# Mutating a minibinder against a DUF6308 family protein

The target is a DUF6308 family protein from Micromonosporaceae.

Target sequence: MFTLAGGAVIYPQAEALDTIRSYALDTRSLAPGTRFPDAFATHKVPAYAYRTYDCVPASPGPLFSDLDLLITAGLNARLDVPAIAALRNFADRAANYLDAAHNQQPDFLLLNRPELGDDPPQGSAGWHLREAWRQGMATPGLDIARVHKALHHKRPRLVPLLDKKTVEPIATAARAARCTLWQLIYDEIHAHAEDFTVLADEFDKIAAREQGVPLSRLRLYDILLWMAMTRPQ

Starting binder: MSEELFEILARILEAIVVNAYEEDDDEEEIFNYIKSIIDLLRRMLGEDGFEEFLEGLKNSEEYKPLYKIMEKYVKKIEEEE

Predicted complex (target, then binder):
């Protein structure tokens, strides 16, 4: 049983696996119409971004490539011309902070909890991670979702993914628990550690069979929340 | 370009184009967004690489519908410049 975002989202184990499987494997048809050229009339596409975001490896090394930026756009992060320039400027400033955090501790769930707070020890992995994030938040034209999507793809075990639809439920729960967004995610994944292990192990079998990739606990958390916020129910 | 890179770029571009059409009713906003993606692809691949990518879409049975959309926007960009 997963109880996420302070109880706003609840999944039985089997339902969580079905949700992650659906995110990775579902396809959908496009409706013909004046907005879709006739060439798309019978075309099928992936329903979600597993193949276009999760399955595309990030560029090696600390720097972000143009492909890394394109992948962020593919995760439905609308990028006009100013946003592309802003994202590149952010990425150039954030890259060494993110690399420093990664070299100290590549796994978010193995950081010390105070490092994820408002005042991380200077020079710690959490401090560098927060500095990488601050570069994005200081950049006009970017928001918390675009910044997290870019950083998460680059280091999916180290940076949580956040979306416009998931930020508010997480923030509400974090405020009630008197902790940061990152501390809430950290606490909830740890509180469900056995359930996330089962989920990850079952998905690894599916991914191997489907020639996909494993998903980090951070990404599994995000997908479960995002799907609850976006699915028609 | 490698077949792997072609497939990656084609899938991402398809997702971007589909999402743009589904989330926006304004043809000018769709054009401006797709133009920004085309500019990024040209920067990443170079002009010769971009033309090779378009030819790959044209010759792919799976991505030919995407090619027809991209051809329209590339022509419109060229006419405005």
């Amino acid at each position: 049983m997963f109880t996420l975002a302070g109880g706003a989202v609840i999944y039985p184990q089997a339902e969580a696996l079905d949700t992650i499987r659906s995110y990775a494997l579902d396809t959908r048809s496009l409706a013909p119409g004046t907005r879709f050229p006739d060439a798309f009339a019978t075309h099928k596409v992936p329903a979600y971004a597993y193949r276009t975001y999760d399955c595309v490896p990030a560029s090696p090394g600390p720097l972000f490539s143009d492909l890394d930026l394109l992948i962020t756009a593919g995760l439905n992060a609308r990028l006009d011309v100013p946003a592309i320039a802003a994202l590149r400027n952010f990425a150039d400033r954030a890259a060494n902070y993110l690399d420093a955090a990664h070299n100290q501790q590549p796994d978010f769930l193995l950081l010390n909890r105070p490092e994820l707070g408002d005042d991380p020890p200077q020079g710690s992995a959490g401090w560098h991670l927060r500095e990488a994030w601050r570069q994005g938040m200081a950049t006009p034209g970017l928001d918390i979702a675009r910044v997290h999507k870019a950083l998460h793809h680059k280091r999916p075990r180290l940076v949580p993914l956040l979306d416009k639809k998931t930020v508010e439920p997480i923030a509400t729960a974090a405020r009630a628990a008197r902790c940061t967004l990152w501390q809430l995610i950290y606490d909830e994944i740890h509180a469900h550690a056995e359930d996330f292990t089962v989920l990850a192990d079952e998905f690894d079998k599916i991914a191997a069979r489907e020639q996909g990739v494993p998903l980090s606990r951070l990404r599994l958390y995000d997908i479960l929340l995002w799907m609850a916020m976006t699915r028609p129910q | 370009m490698s077949e792997e890179l072609f497939e990656i770029l084609a899938r991402i571009l398809e997702a971007i184009v589909v999402n743009a059409y589904e989330e926006d009713d304004d043809e000018e906003e769709i054009f401006n967004y797709i133009k920004s993606i085309i500019d990024l692809l040209r920067r990443m691949l170079g002009e010769d690489g971009f033309e090779e990518f378009l030819e790959g879409l044209k010759n792919s049975e799976e991505y030919k519908p995407l090619y027809k959309i991209m051809e329209k926007y590339v022509k419109k960009i060229e006419e405005e410049e």

All structures and binding changes here are a computational model's predictions, not experimental observations.

## Helix 1 and the face of helix 2

Q: In the model, do the binder mutations Ile16Tyr, Tyr21His and Leu40Gly tighten or loosen the complex?

A: They loosen the modelled complex. In helix 1, Ile16 rests against the target's Gly74, whereas tyrosine only grazes the target's Leu79. His21 keeps the target's Phe36 but loses Pro37. In helix 2, Gly40 gives up leucine's contacts with the target's Asp66 and Leu70. Lost nonpolar contact is a likely cause, and the starting design remains the running best.

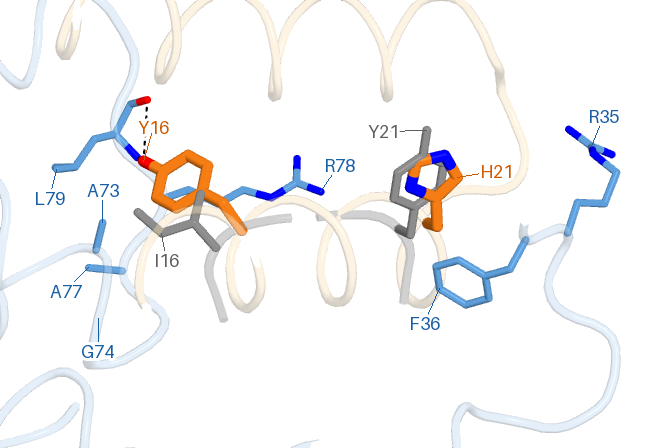
Ile16Tyr and Tyr21His near the target's Phe36, Gly74 and Leu79, with old side chains gray, new ones orange and target residues blue. The close-ups each come from a single predicted structure, whose polar contacts are dashed; some don't hold up in repeat predictions, and the text doesn't count them.

Q: Suppose Glu23Pro, Ser36Asn and Glu62Asp are introduced. What happens to binding?

A: Predicted binding decreases. Ser36, in helix 2, lightly touches the target's Leu79, Asp80, Val81 and Ile84, while asparagine brushes only Ile84. Pro23 skims the target's Arg35 and Arg78, and loop position 62 still grazes the target's His43. These faint contacts explain little, though proline may strain the end of helix 1.

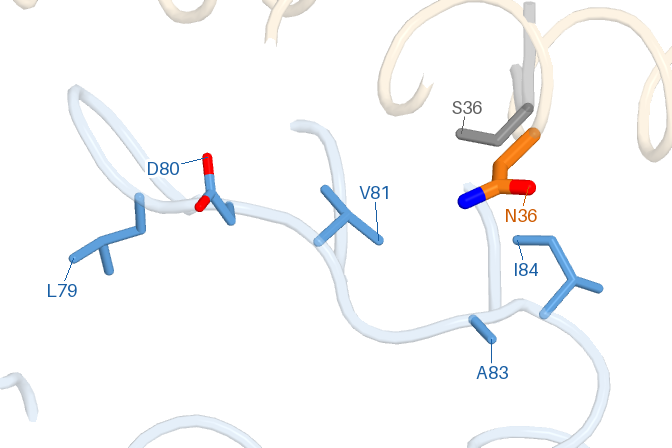
Ser36Asn beside the target's Leu79, Asp80, Val81 and Ile84.

Q: Are Leu9Asp, Glu22Ser and Ser36Thr likely to hurt the interaction?

A: Yes, the prediction is that they hurt it badly. Glu22, in helix 1, forms a salt bridge with the target's Arg28 and leans on its Phe36, but serine hardly reaches either. Asp9 puts a charge beside the target's nonpolar Leu67. Either change could outweigh Thr36's closer fit against the target's Asp80 and Val81.

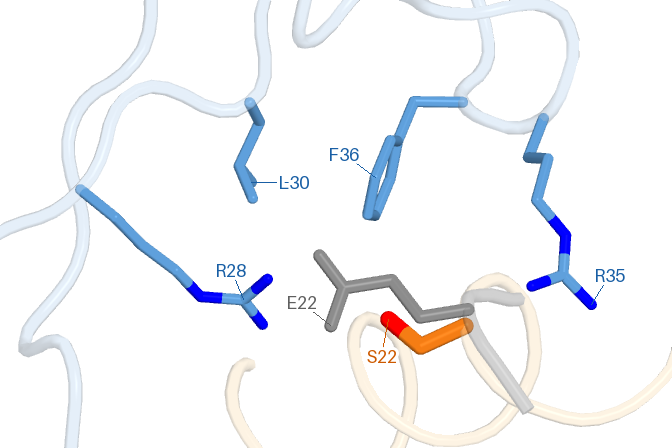
Glu22Ser beside the target's Arg28 and Phe36.

## The middle of helix 1

Q: With Ile12Leu, Glu14Gln and Tyr33Asp, would you expect a stronger or weaker binder?

A: Neither; predicted affinity is comparable to before. Leu12 keeps the target's Leu70 and trades Thr52 for Gly74. Gln14 retains the hydrogen bond to the target's His43. In helix 2, Asp33 replaces tyrosine's packing against the target's Arg78 and Leu79 with a salt bridge to Arg78. Gains and losses may cancel, and the candidate is not kept.

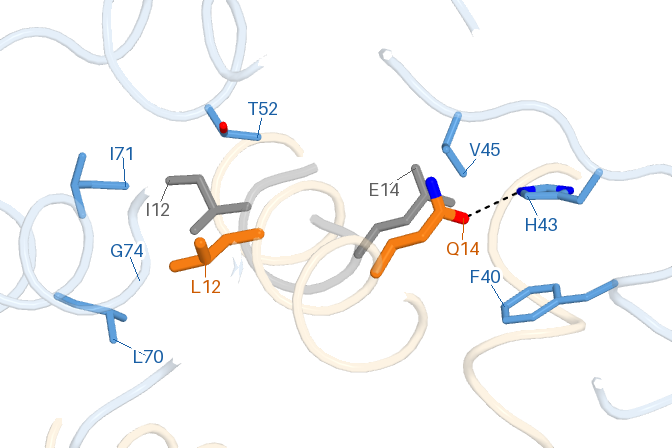
Ile12Leu and Glu14Gln with the target's His43, Val45, Thr52 and Leu70.

Q: Can the Asn19Leu candidate out-bind the running best?

A: No, it ties in the prediction. Asn19 only skirts the target's Arg28, Gly74 and Asn76, and leucine settles against Asn76. A nonpolar side chain presumably earns little from this polar partner.

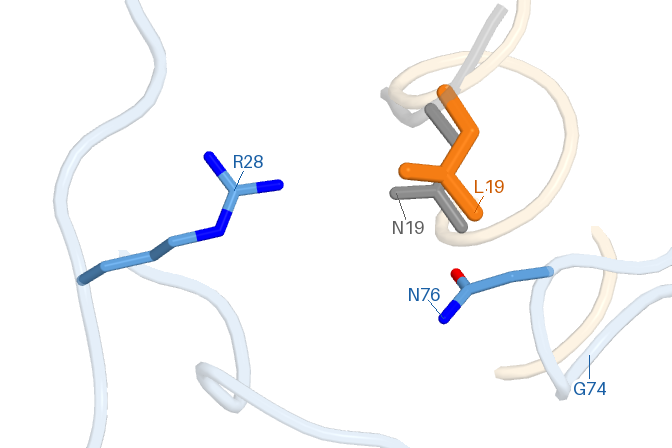
Asn19Leu near the target's Arg28, Gly74 and Asn76.

Q: Are Ile12Leu, Asp24Ile and Lys76Arg together positive, negative or null for predicted affinity?

A: Null, most likely. Leu12 stays against the target's Leu70 and exchanges Thr52 for Ile71. Loop position 24 loses its salt bridge with the target's Arg78 but gains a backbone hydrogen bond to the target's Arg35, perhaps an even trade. Position 76, in helix 4, has no lasting target contact either way.

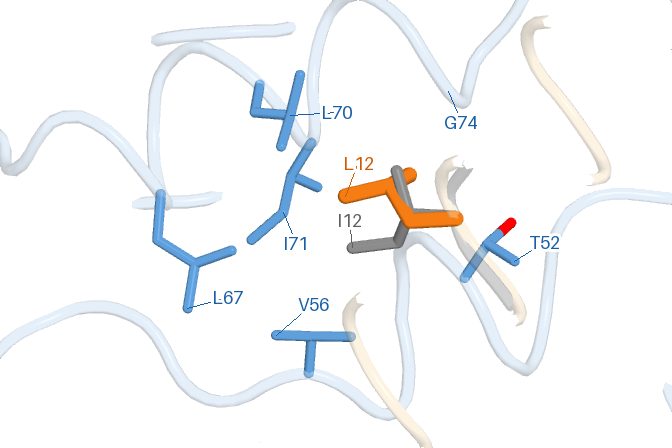
Ile12Leu among the target's Thr52, Leu70 and Ile71.

Q: In the model, does Glu14Gln alone tighten or loosen the complex?

A: It tightens the modelled complex, and this candidate becomes the running best. Glutamine keeps the hydrogen bond to the target's His43 and the contact with its Val45, though it no longer lies against the histidine. Elsewhere, the binder's Ile12, Asn19 and Leu41 gain contacts with the target's Ile71, Asn76 and Leu70, respectively. A neutral amide may be easier to bury than a carboxylate, letting the binder seat more closely.

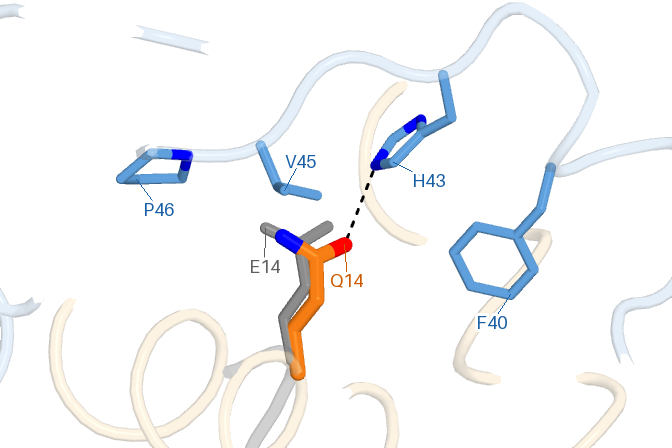
Glu14Gln beside the target's His43 and Val45.

## Around the target's Phe36 and Phe40

Q: If Glu22Phe, Glu27Met and Leu41Phe go in, what happens to binding?

A: Computed binding falls, so Glu14Gln alone carries forward. Phe22 lies against the target's Arg28, Leu30 and Phe36 but cannot form glutamate's salt bridge. In helix 2, Met27 just grazes the target's Arg35, and Phe41 meets the target's Leu70 as leucine does. The binder also loses contacts with the target's Thr52 and Asn76. The added bulk seems not to repay these losses.

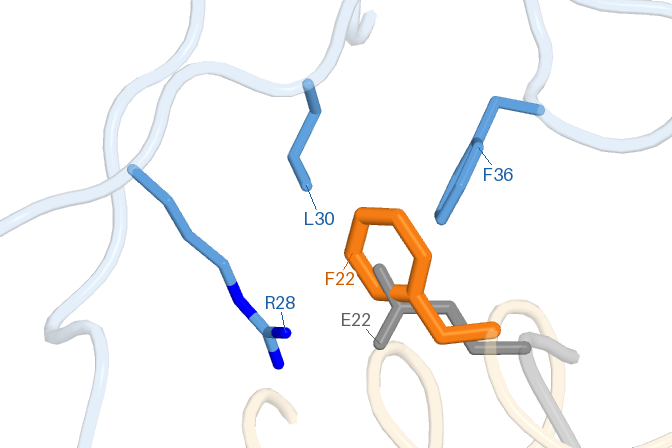
Glu22Phe against the target's Arg28, Leu30 and Phe36.

Q: Could you tell me whether Asn19Gly, Tyr21Gly and Pro65Lys are likely to harm the interaction?

A: Yes, they are predicted to harm it. Gly19 loses the target's Asn76. Gly21 still bonds to the target's Arg35 through the backbone but has no ring to set against Phe36. In helix 4, Lys65 keeps the target's Ala39 and loses Phe40. The binder's Gln14 also shifts from the target's His43 and Val45 to its Phe40. Besides removing contacts, the glycines may destabilize helix 1.

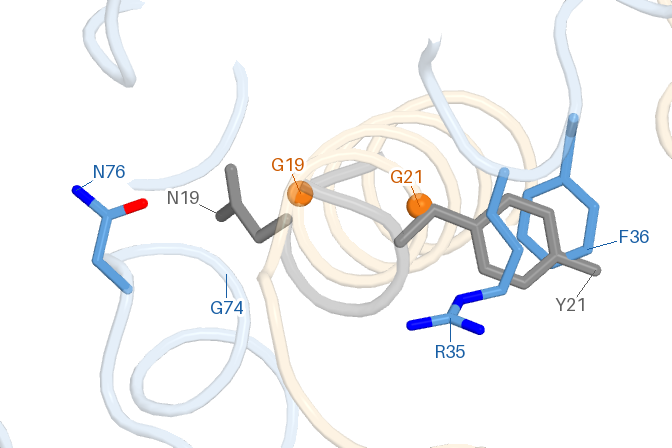
Tyr21Gly and Asn19Gly near the target's Arg35, Phe36 and Asn76.

Q: Would Ile69Val make a stronger or weaker binder?

A: Neither, according to the model. Valine at this helix 4 position covers the target's Pro37 and Phe40 just as isoleucine does, so the extra methyl group appears dispensable.

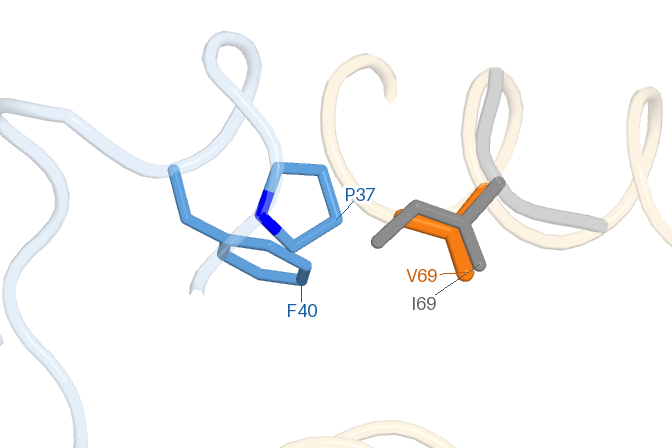
Ile69Val against the target's Pro37 and Phe40.

Q: Can Val18Ile bind better than the running best?

A: No, the prediction is a tie. In helix 1, Ile18 keeps the target's Leu30 and Phe36 and also reaches its Val45, which the binder's Gln14 then stops touching. One contact may simply replace another, and Val18 stays.

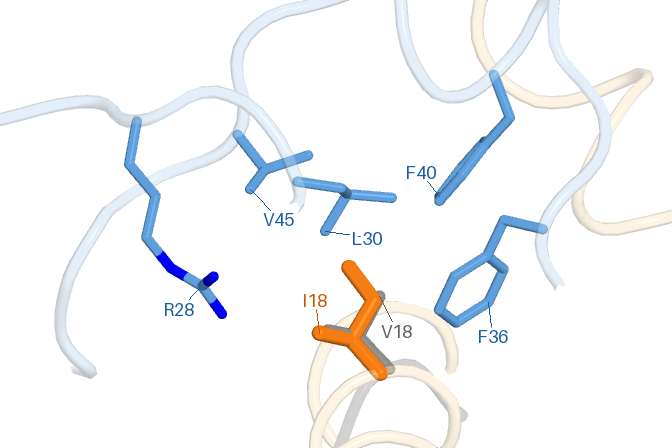
Val18Ile among the target's Leu30, Phe36 and Val45.

## The first loop, the end of helix 2 and helix 4

Q: How do Asp24Ile, Arg43Thr and Met44Leu rate for predicted affinity: positive, negative or null?

A: Negative, most likely. Ile24 lies along the target's Arg78, whose salt bridge passes to the binder's Glu29. At the end of helix 2, Thr43 escapes the like charge of the target's Arg88 but forfeits the salt bridge with its Asp66. Leu44 keeps the target's Asp66 and Leu67, yet both it and the binder's Leu41 lose the target's Leu70. The helix 2 losses are plausible causes.

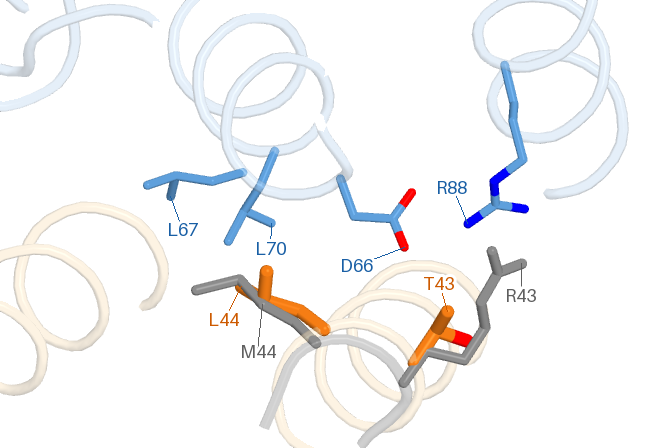
Met44Leu and Arg43Thr near the target's Asp66, Leu67, Leu70 and Arg88.

Q: In the model, do Asp24Ile, Met44His and Pro65Ala tighten or loosen the complex?

A: They tighten the modelled complex, and all three join Gln14 in the running best. Ile24 again lies along the target's Arg78, which pairs with the binder's Glu29. His44 loses the target's Leu70 but keeps Asp66 and Leu67 and adds a backbone hydrogen bond to Asp66. Ala65 preserves proline's contacts with the target's Ala39 and Phe40, and the binder's Leu40 gains the target's Ile84. Compared with the previous candidate, a better anchored helix 2 may matter, but no mutation can be credited alone.

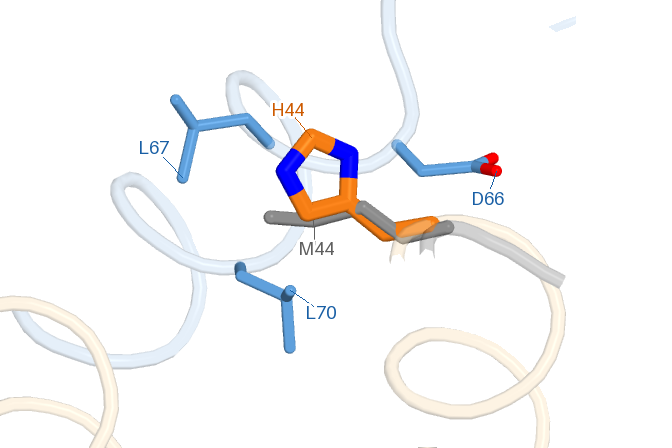
Met44His beside the target's Asp66, Leu67 and Leu70.

Q: Say Ala65Glu is introduced next. What happens to binding?

A: Predicted binding stays put, and Ala65 is retained. Glutamate touches the same target residues, Ala39 and Phe40, and finds no salt bridge. Probably the base of the side chain supplies the contact.

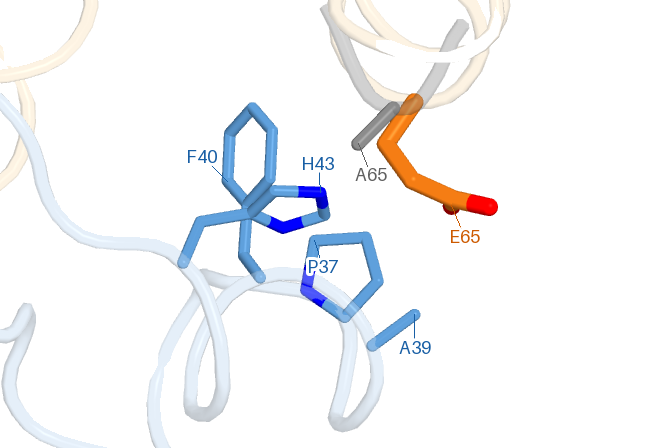
Ala65Glu beside the target's Ala39 and Phe40.

## Helix 1 from Arg11 to Tyr21

Q: Are Arg11Met, Ile16Trp and Val17Ile likely to hurt the interaction?

A: Yes, severely in the model. Met11 replaces a like-charge encounter with the target's Arg51 by packing against it, and Ile17, like valine, only brushes the target's Phe40. Trp16 leaves isoleucine's place on the target's Ala73 and Gly74 for Leu70 and Leu79. The binder's Ile12 loses the target's Leu70, and its Asn19 and Glu23 lose the target's Asn76. As with tyrosine earlier, a large ring at 16 may not fit where the helix approaches the target's backbone.

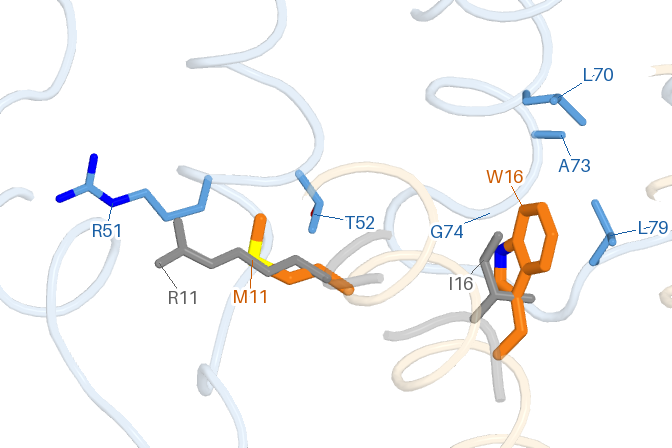
Ile16Trp and Arg11Met near the target's Arg51, Leu70, Ala73, Gly74 and Leu79.

Q: Would you call the candidate with Tyr21Met, Glu29Asp and Leu41Arg a stronger or weaker binder?

A: Much weaker, by prediction. Met21 keeps the target's Phe36 and adds contact with Arg35. In helix 2, however, the shorter Asp29 loses the salt bridge to the target's Arg78, and Arg41 scarcely meets the target's Leu70. Helix 1 also loses contacts with the target's Thr52, Ala73 and Asn76. Replacing leucine with a charge beside a nonpolar patch may be especially costly.

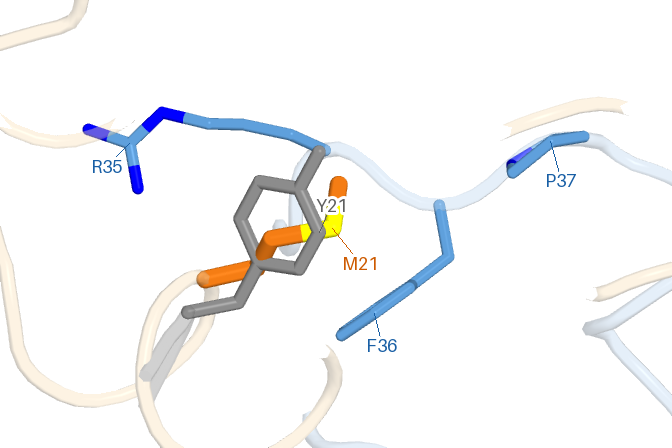
Tyr21Met beside the target's Arg35 and Phe36.

Q: Can Arg11Tyr, Ala15Val and Glu29Gln together out-bind the running best?

A: No, predicted binding falls far short. Tyr11 trades proximity to the target's Arg51 for contact with its Pro46. Val15 presses on the target's Thr52, which alanine only skims, and neutral Gln29 loses the target's Arg78. Crowding at 15 or the missing salt bridge could be responsible.

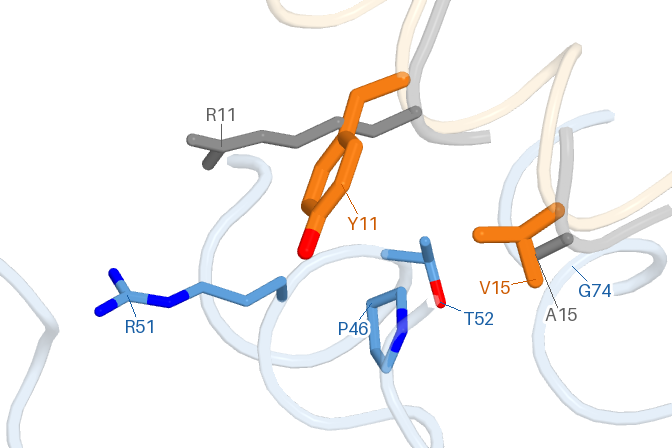
Arg11Tyr and Ala15Val near the target's Pro46, Arg51 and Thr52.

Q: Is Ile12Leu on its own positive, negative or null for predicted affinity?

A: Strongly negative, most likely. Leucine touches the target's Thr52, Leu70 and Ile71 just as isoleucine does, so the contacts do not explain the drop. Earlier candidates with Leu12 tie, but they carry other mutations and derive from the starting design. Any preference for isoleucine's shape therefore seems to depend on context.

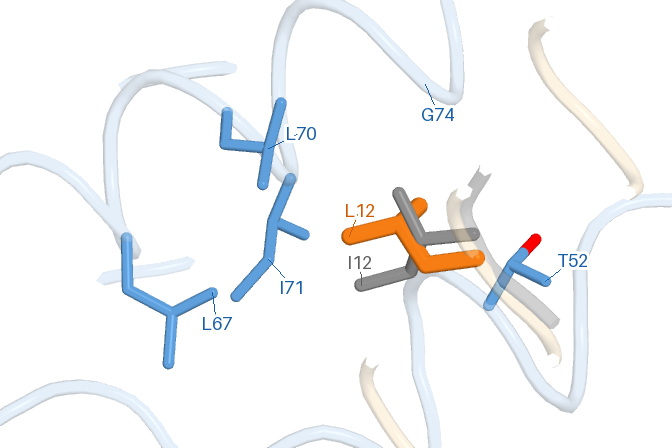
Ile12Leu within reach of the target's Thr52, Leu70 and Ile71.

## The interface as a whole

The best design carries Glu14Gln, Asp24Ile, Met44His and Pro65Ala. It is predicted to bind far better than the starting design, with a confidently modelled interface.

Final binder: MSEELFEILARILQAIVVNAYEEIDDEEEIFNYIKSIIDLLRRHLGEDGFEEFLEGLKNSEEYKALYKIMEKYVKKIEEEE

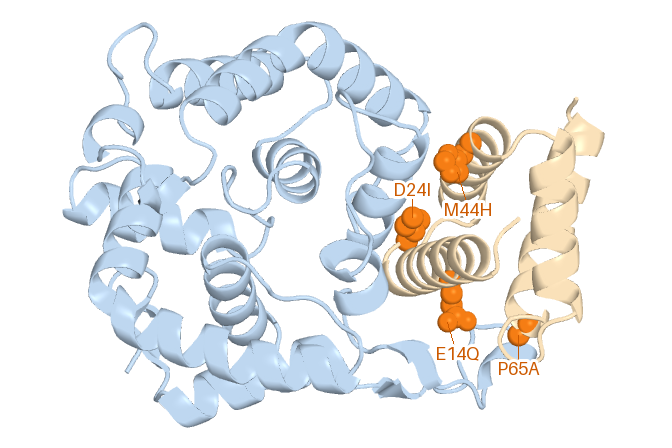
The final complex, with the target pale blue, the binder pale orange and the side chains that differ from the start as orange spheres.

The predictions favor medium-sized aliphatic side chains across the target's Leu70 to Gly74 surface, supplied by the binder's Ile12, Ile16, Leu40 and Leu41. The target's Phe36 and Phe40 offer another nonpolar patch, met by the binder's Val18, Tyr21, Ala65 and Ile69. Here isoleucine at 18, glutamate at 65 and valine at 69 are each tolerated.

Among polar positions, the clearest preference is neutral glutamine at binder position 14, beside the target's Val45. The predictions also favor keeping the binder's Glu22, Glu29 and Arg43 paired with the target's Arg28, Arg78 and Asp66, respectively. Ile24 and His44 are favored as part of a set with Ala65.

Avoid leucine at 12 in the final design. On less direct evidence, since these mutations come in groups, avoid large rings at 16, glycine in the contacting helices and charges at 9 or 41. Do not assume that removing like charges helps: every candidate that replaces the binder's Arg11 or Arg43 is predicted to bind more weakly.